# Antibody Fv mutations against a helix-hairpin-helix DNA-binding motif class 1 domain-containing protein from candidate division NC10

Target (residues written without a prefix): MRAEAPTPIKVDLNQAGVEELGRLPGITPSLAERIARNRPYRKLDDLVTRKVLGKKQFARIRELVLVNRGSQ

Starting Fv (heavy chain H: and light chain L:, each numbered sequentially): VH: QVQLQQSGAEVKKPGESLKISCEASGYSDDYFAIGWVRQMPGKGLEWMGIIFLEDSDTRYSPPFQGQVTITADRSITTAYLEWSSLKASDTAMYYCARGRGPLILGGFDPWGQGTLVTVSS VL: DIQMTQSPDSLAVSLGERATINCESSQTLFEYLYRSDTLAWYQQKPGQPPKLLISWASRRASGVPDRFSGSGSGTSFTLTISSLQAEDVAVYYCQQSSNYTATFGQGTRLEIK

This is the structural model for those sequences.
Amino acid sequence: MRAEAPTPIKVDLNQAGVEELGRLPGITPSLAERIARNRPYRKLDDLVTRKVLGKKQFARIRELVLVNRGSQ
Amino acid sequence: QVQLQQSGAEVKKPGESLKISCEASGYSDDYFAIGWVRQMPGKGLEWMGIIFLEDSDTRYSPPFQGQVTITADRSITTAYLEWSSLKASDTAMYYCARGRGPLILGGFDPWGQGTLVTVSS
Amino acid sequence: DIQMTQSPDSLAVSLGERATINCESSQTLFEYLYRSDTLAWYQQKPGQPPKLLISWASRRASGVPDRFSGSGSGTSFTLTISSLQAEDVAVYYCQQSSNYTATFGQGTRLEIK
Repeated sequence: MRAEAPTPIKVDLNQAGVEELGRLPGITPSLAERIARNRPYRKLDDLVTRKVLGKKQFARIRELVLVNRGSQ
Repeated sequence: QVQLQQSGAEVKKPGESLKISCEASGYSDDYFAIGWVRQMPGKGLEWMGIIFLEDSDTRYSPPFQGQVTITADRSITTAYLEWSSLKASDTAMYYCARGRGPLILGGFDPWGQGTLVTVSS
Repeated sequence: DIQMTQSPDSLAVSLGERATINCESSQTLFEYLYRSDTLAWYQQKPGQPPKLLISWASRRASGVPDRFSGSGSGTSFTLTISSLQAEDVAVYYCQQSSNYTATFGQGTRLEIK
């Protein structure tokens, strides 16, 4: 095993509690509440296109989140 | 593979300014972080701070906040460590090192060869 | 601030024997999203920069011999050299990482007995 970083747990944008959302890098408690208030999300880019997060904030969490809707 | 090349050794007097450099080569286009580490003669390693080259986001260890300035020139993938007024107690070996992702959670690899700074009257 | 304390400060071990170096952190180093501890181990020989040996508490860096292993979790970690070689004489450092900050232990000097 010459592994790079461990595979992260992905946080579900539609289902995670505010405490779990707040574990994401750069996500303050108020941002976590904002994410929760703006549910549901259809795709990850909704965070930016609906101006819930800025591009830099989104880039930091992009690989740590998912949308689990079965539509994919 | 990434290599870090530091500027050469410096002999300075107290009160003088100094800017030393760490140039990265062989890097990918990914998010890239350079940390600075001090090692005083005969002593251990002290993390000073880090800069993320993409956006110049900079963080300092508390003892070094306000004592040094870390900057970068993204166009030449170079980080800098700067003193506005050196003290004799700044005499040390200074290393730069690349943080391994995500962010710096994977530790530091590779390291530069070191820059010896000697400050004496 | 997370404090990192190594033990012992120095040790002497006979060639071919097992060397064990401990590292304690003042706070858990477990990172929930990665289900892993963010602790690294470095080797520094005289006149050389440090060299990464172990990351994520137990993951050997590329090119590091199999005799080096890391273990532990939470606040207590161990570097083990299973069969000491002459070239392993060095100072060893543990280091915690958080998203934007790091802290080194004070170092452990390893010598041949």

All structures and binding changes here are computed predictions, not measurements.

## H:Arg59Ser, L:Tyr32Pro, L:Tyr34Phe

After these three mutations, the binder is predicted to bind far more loosely. In the parent sequence, the two CDR-L1 tyrosines cover much of the site: L:Tyr32 lies against Ile9, Glu20 and Arg23 and hydrogen-bonds to Glu20, while L:Tyr34 meets Pro6, Pro8 and Leu64. The mutant has no reliable pose. Losing a ring and both hydroxyls may outweigh removing H:Arg59 from beside the like-charged Arg60.

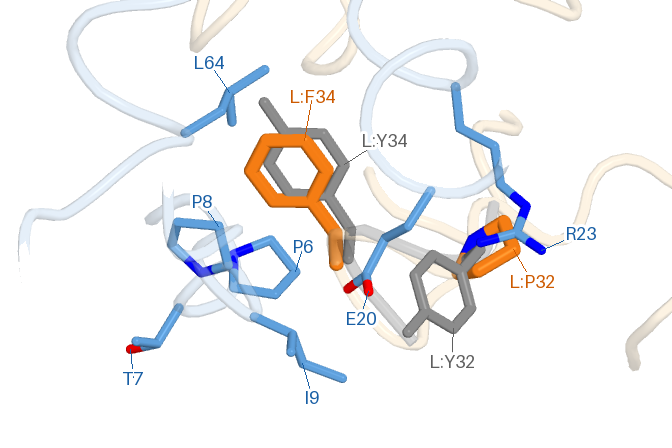
L:Tyr34Phe and L:Tyr32Pro near Pro6, Pro8, Glu20 and Arg23, with old side chains gray, new ones orange and target residues blue. Throughout, dashed lines are the polar contacts of just the one model drawn; the discussion ignores those that don't recur across predictions.

## H:Tyr31Arg, L:Leu33Ile, L:Tyr34Glu

With these mutations, the binder's predicted hold on the target loosens sharply, and its position becomes uncertain. H:Tyr31 only grazes Arg60, but L:Leu33 makes a backbone hydrogen bond with Ile9 and rests on Arg23 and Leu24. Branching next to that backbone could disturb it, and glutamate seems ill suited to the nonpolar neighbors of L:Tyr34.

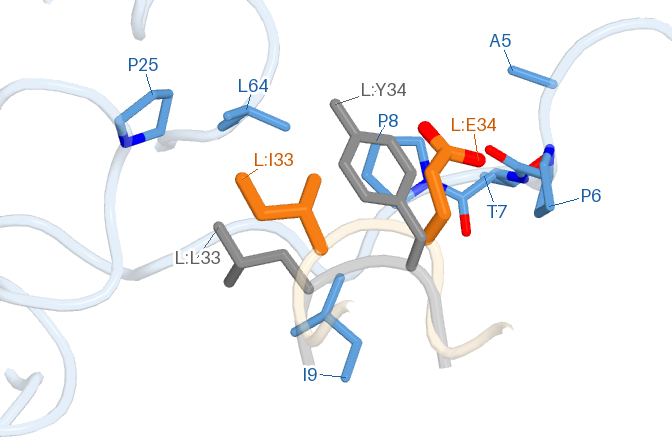
L:Leu33Ile and L:Tyr34Glu laid onto the parent pose near Pro6, Pro8, Ile9 and Leu64.

## L:Tyr32Glu, L:Tyr34Arg, L:Arg59Val

When introduced into this binder, these mutations are predicted to impair binding severely, leaving no dependable pose. Charged side chains replace both rings, plausibly at the cost of their packing. Valine also cannot reproduce the side-chain hydrogen bonding of L:Arg59, which in CDR-L2 reaches the Glu4 backbone and lies on Pro6.

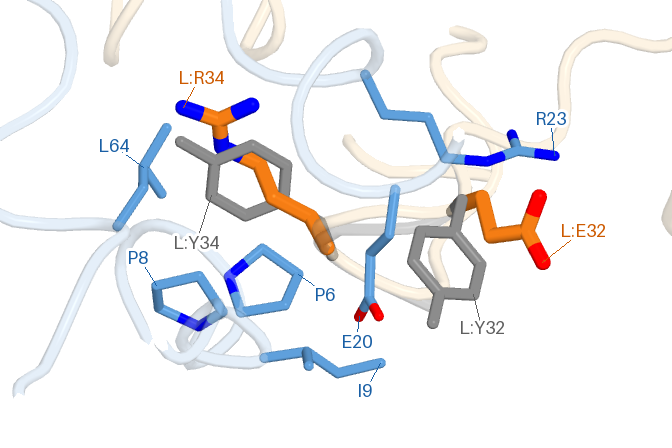
L:Tyr34Arg and L:Tyr32Glu laid onto the parent pose near Pro6, Pro8, Glu20 and Arg23.

## L:Trp56Phe, L:Asn99Ile

Predicted binding after this pair is much weaker. L:Trp56 covers Ala5 and Pro6, whereas L:Asn99 only brushes Pro25. The smaller ring may cover the target's N-terminal loop less well, though the mutant cannot be placed reliably enough to tell.

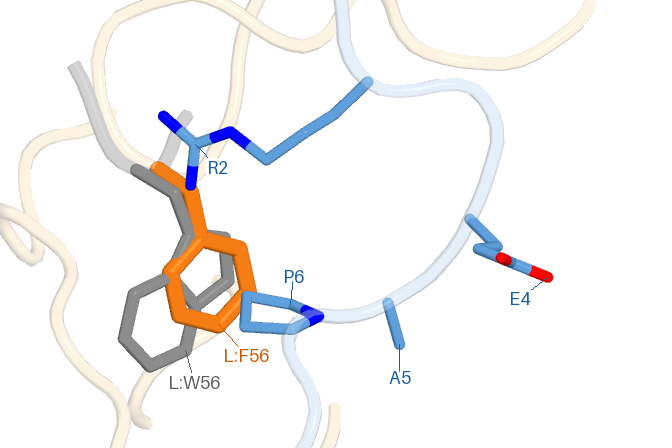
L:Trp56Phe beside Glu4, Ala5 and Pro6.

## H:Tyr31Lys, L:Leu33Phe

With these two mutations, computed binding comes out about equal to that of the parent sequence. L:Phe33 keeps the backbone bond to Ile9 and the contacts with Arg23 and Leu24, and its larger ring also reaches Val11 and Leu64. However, L:Ser36 stops packing on Pro6, and H:Lys31 finds no steady partner. The pair is not kept.

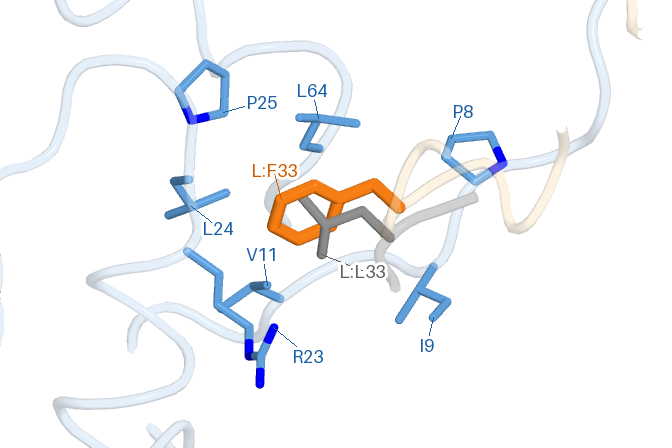
L:Leu33Phe among Ile9, Val11, Arg23, Leu24 and Leu64.

## H:Asp57Gly, L:Leu33Ser, L:Tyr100Trp

After these mutations, the binder is predicted to bind more loosely, and no clear pose emerges. Arg60 stands to lose both its salt bridge with H:Asp57 and its hydrogen bond with L:Tyr100. Serine is also probably too small and polar to replace leucine against Leu24.

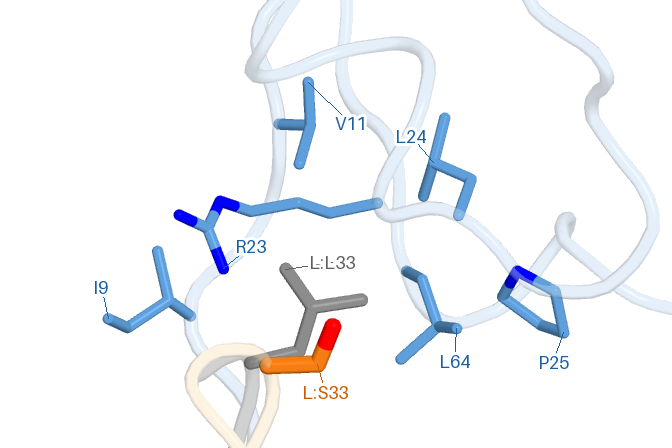
L:Leu33Ser laid onto the parent pose near Ile9, Arg23 and Leu24.

## H:Asp57Ala, L:Ser36Gly

With this pair, the modelled hold on the target loosens greatly, and the pose is unresolved. Alanine cannot form the salt bridge to Arg60. Glycine removes the side chain beside Pro6 and may make CDR-L1 more flexible, so either mutation could be responsible.

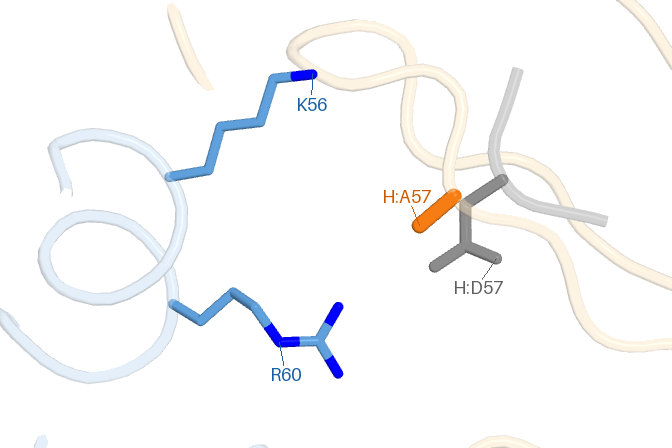
H:Asp57Ala near Lys56 and Arg60.

## H:Tyr31Lys, H:Asp55Leu, L:Leu33Phe

When introduced together, these mutations are predicted to improve binding, and the mutant becomes the parent sequence. H:Lys31 and L:Phe33 made no difference as a pair, which points to H:Asp55Leu, at least in their company. This CDR-H2 position trades salt bridges with Lys56 and Arg60 for packing against Lys55 and Lys56. Leucine may suit the lysines' long hydrocarbon stems, and exposed salt bridges often contribute little.

L:Phe33 again reaches Val11 and Leu64, while H:Lys31 sits near the like-charged Arg62. Elsewhere, L:Arg59 gains contact with Ala3 and L:Tyr32 stops packing on Glu20.

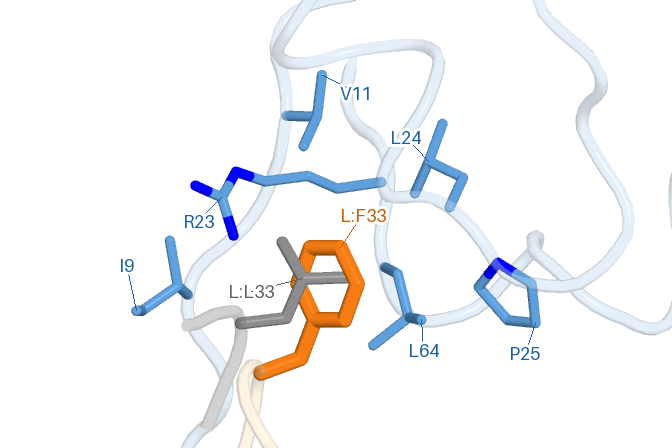
L:Leu33Phe with Ile9, Val11, Arg23, Leu24 and Leu64.

## H:Arg59Lys, L:Phe33Ile

Binding after these mutations is expected to be weaker, with no trustworthy pose. Lysine preserves the positive charge next to Arg60. Isoleucine is shorter than phenylalanine and may fail to span Val11, Leu24 and Leu64.

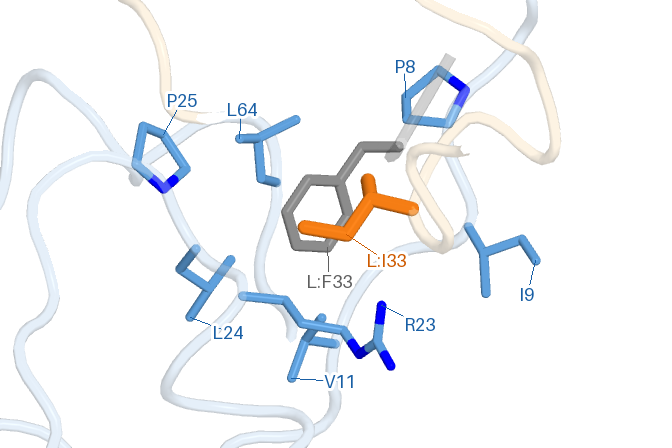
L:Phe33Ile near Val11, Leu24 and Leu64.

## H:Ile104Pro, L:Ser55Ala

With this pair, predicted binding comes out much stronger than for the parent sequence, and both mutations are carried forward. Neither new residue touches the target steadily, and of the old ones only the framework residue L:Ser55 grazes it, at Ala3. H:Leu103 now packs against Pro25, while L:Arg59 loses its Ala3 contact. Proline may stiffen CDR-H3 and position its neighbor, but the contacts do not fully explain the gain or separate the two mutations.

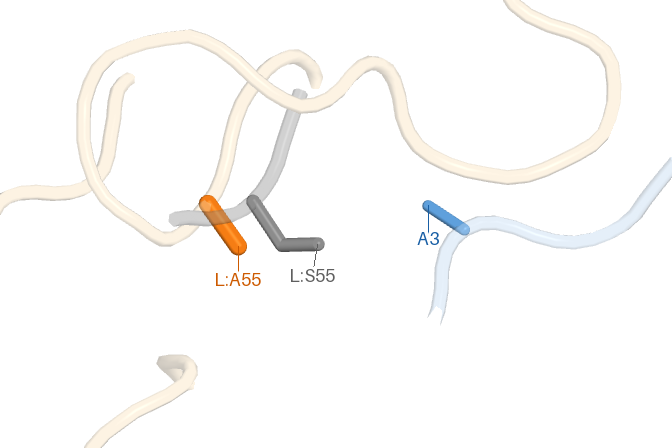
L:Ser55Ala beside Ala3.

## H:Asp57Ser, L:Phe33Arg

After these mutations, the binder is expected to bind much more loosely and cannot be placed with confidence. H:Asp57 lies against Lys56 and pairs with Arg60, and serine lacks the charge for that pairing. Arginine brings a positive charge to the largely nonpolar site of L:Phe33, close to Arg23, which is probably costly too.

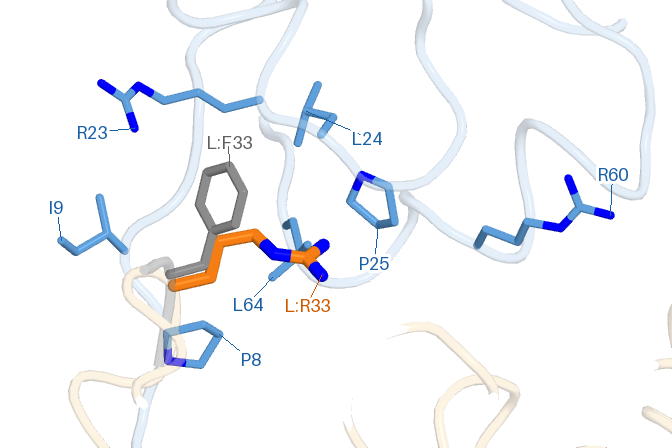
L:Phe33Arg laid onto the parent pose near Ile9, Arg23, Leu24 and Leu64.

## H:Asp57Trp, H:Pro102Trp

With two new tryptophans, the predicted hold on the target loosens markedly. H:Trp57 still touches Lys56 but gives up the Arg60 salt bridge. H:Trp102 packs on Ala59, which the proline only skimmed, while H:Leu103 leaves Pro25. The added bulk apparently does not make up for these losses.

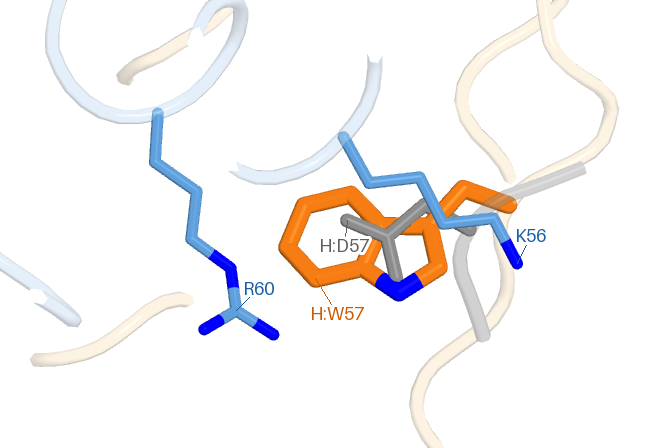
H:Asp57Trp next to Lys56 and Arg60.

## H:Leu55Phe, H:Asp57Tyr, L:Tyr32Gln

When introduced into this binder, these mutations are predicted to impair binding heavily, and the pose becomes unreliable. Two rings may crowd CDR-H2 against Lys55 and Lys56, and the acid facing Arg60 is gone again. Glutamine also replaces the ring resting on Arg23.

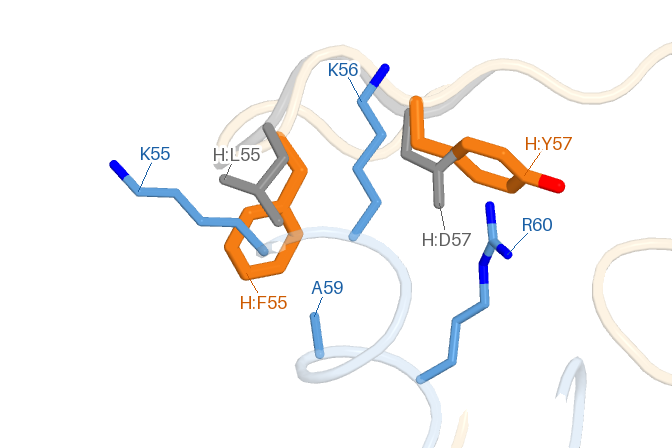
H:Leu55Phe and H:Asp57Tyr laid onto the parent pose near Lys55, Lys56 and Arg60.

## H:Pro102Val, L:Phe33Leu

Computed binding after this pair is far weaker. L:Leu33 keeps the backbone bond and packs against Ile9, Val11, Leu24 and Leu64, but loses Arg23. H:Val102 makes fuller contact with Ala59 and Arg60 than proline does. These modest shifts do not explain the drop, especially as leucine and phenylalanine fared similarly earlier. A change in CDR-H3 shape is possible.

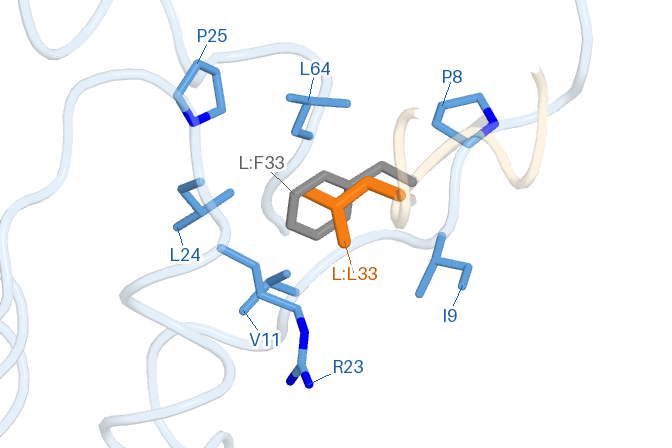
L:Phe33Leu among Ile9, Val11, Arg23, Leu24 and Leu64.

## H:Leu55Asp, L:Ser36Gly

With these mutations, modelled binding comes out far weaker than for the parent sequence. The restored aspartate touches Lys56 but loses Lys55, and its former salt bridges do not return. L:Gly36 loses a faint contact with Pro6, while L:Tyr34 gains Ala5. This fits a preference for leucine at H:55, although the glycine may share the cost.

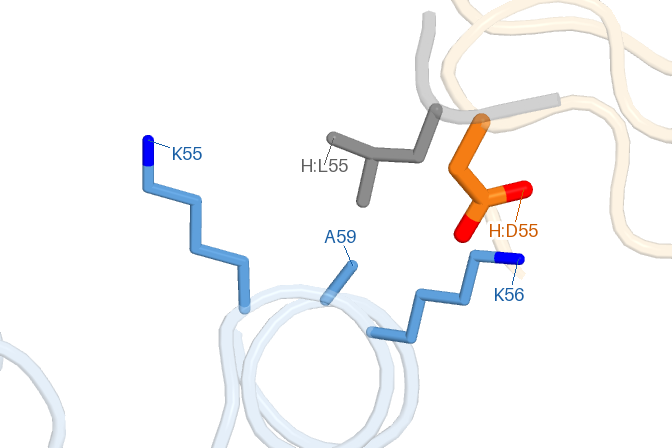
H:Leu55Asp beside Lys55, Lys56 and Ala59.

## H:Ser56Tyr, H:Pro102Trp, L:Tyr100Asp

After these mutations, the binder is predicted to bind about as before, and the parent sequence stays. L:Tyr100 no longer has a steady contact in the parent, but L:Asp100 forms a salt bridge with Arg60 as H:Asp57 loses its own. One acid may be standing in for the other.

H:Trp102 packs on Arg60, and H:Tyr56, like the serine, only grazes Lys56. H:Leu103 loses Pro25, perhaps offset by H:Lys31 packing on Arg62 and L:Arg35 hydrogen-bonding to the Thr7 backbone.

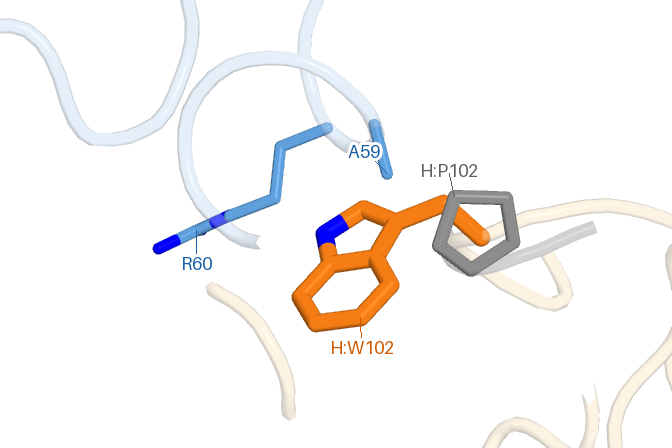
H:Pro102Trp beside Ala59 and Arg60.

## L:Tyr32Trp, L:Tyr34Phe

With this pair, the expected hold on the target loosens greatly. L:Trp32 keeps Arg23 and adds Ile9. L:Phe34 retains Pro6, Pro8 and Leu64, but lacks the hydroxyl that now hydrogen-bonds to Glu63 in the parent sequence. The salt bridge from H:Asp57 to Arg60 also disappears, so the polar losses seem to outweigh the extra packing.

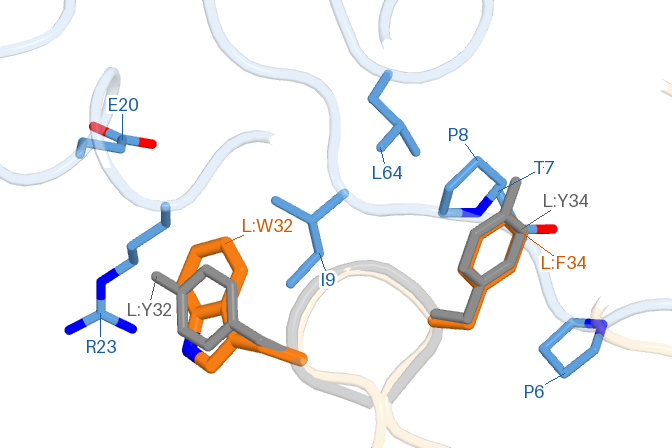
L:Tyr34Phe and L:Tyr32Trp near Pro6, Pro8, Ile9, Arg23 and Leu64.

## L:Phe33Ser, L:Tyr100Trp

When introduced into this binder, these mutations are predicted to impair binding severely. L:Ser33 keeps the backbone bond to Ile9 and touches Leu64, but loses Val11, Arg23 and Leu24. New contacts from L:Trp100 to Arg60 and from L:Ser62 to Arg2 apparently cannot compensate, suggesting that the backbone bond needs side-chain packing around it.

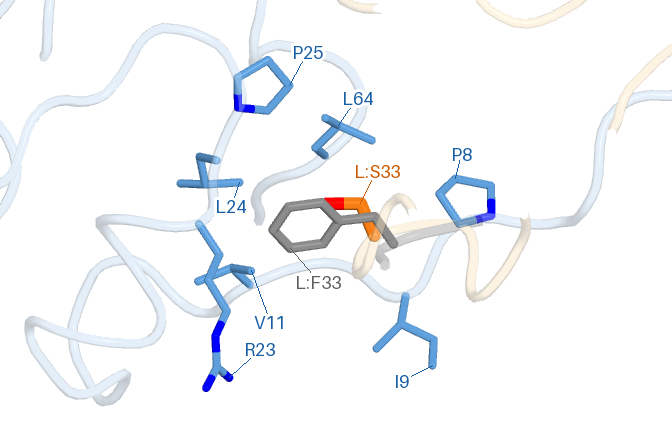
L:Phe33Ser among Ile9, Val11, Arg23, Leu24 and Leu64.

## Best design and what the target wants

The best design carries H:Tyr31Lys, H:Asp55Leu, H:Ile104Pro, L:Leu33Phe and L:Ser55Ala. Its predicted binding is far stronger than that of the starting Fv, and its modelled interface is moderately confident.

Final sequence: VH: QVQLQQSGAEVKKPGESLKISCEASGYSDDKFAIGWVRQMPGKGLEWMGIIFLELSDTRYSPPFQGQVTITADRSITTAYLEWSSLKASDTAMYYCARGRGPLPLGGFDPWGQGTLVTVSS VL: DIQMTQSPDSLAVSLGERATINCESSQTLFEYFYRSDTLAWYQQKPGQPPKLLIAWASRRASGVPDRFSGSGSGTSFTLTISSLQAEDVAVYYCQQSSNYTATFGQGTRLEIK

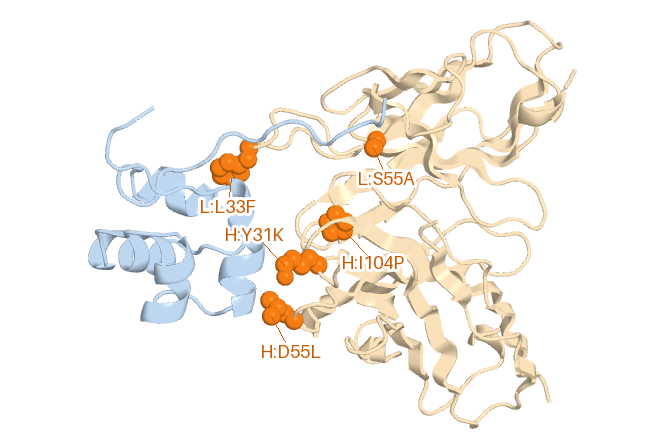
The final complex, with the target pale blue, the binder pale orange and side chains that differ from the start as orange spheres.

On the light chain, the predictions favor a large nonpolar residue at L:33, backbone-bonded to Ile9 and reaching Val11, Leu24 and Leu64. Around it they favor L:Tyr32 on Arg23, L:Arg35 on Ile9, and L:Tyr34 with its ring on Pro6 and Pro8 and its hydroxyl on Glu63. L:Trp56 and L:Arg59 cover the target's N-terminal loop.

On the heavy chain, they favor leucine at H:55 against Lys55 and Lys56, and H:Leu103 on Pro25 and Arg60, as seen with H:Pro104 and L:Ala55 present. Arg60 appears to want an acidic partner, supplied by H:Asp57 or possibly by aspartate at L:100.

The predictions disfavor small, charged or beta-branched residues at L:33, glycine at L:36, and replacing H:Asp57 or either contacting CDR-L1 tyrosine. Because these mutations were always tried alongside others, each individual preference remains an inference.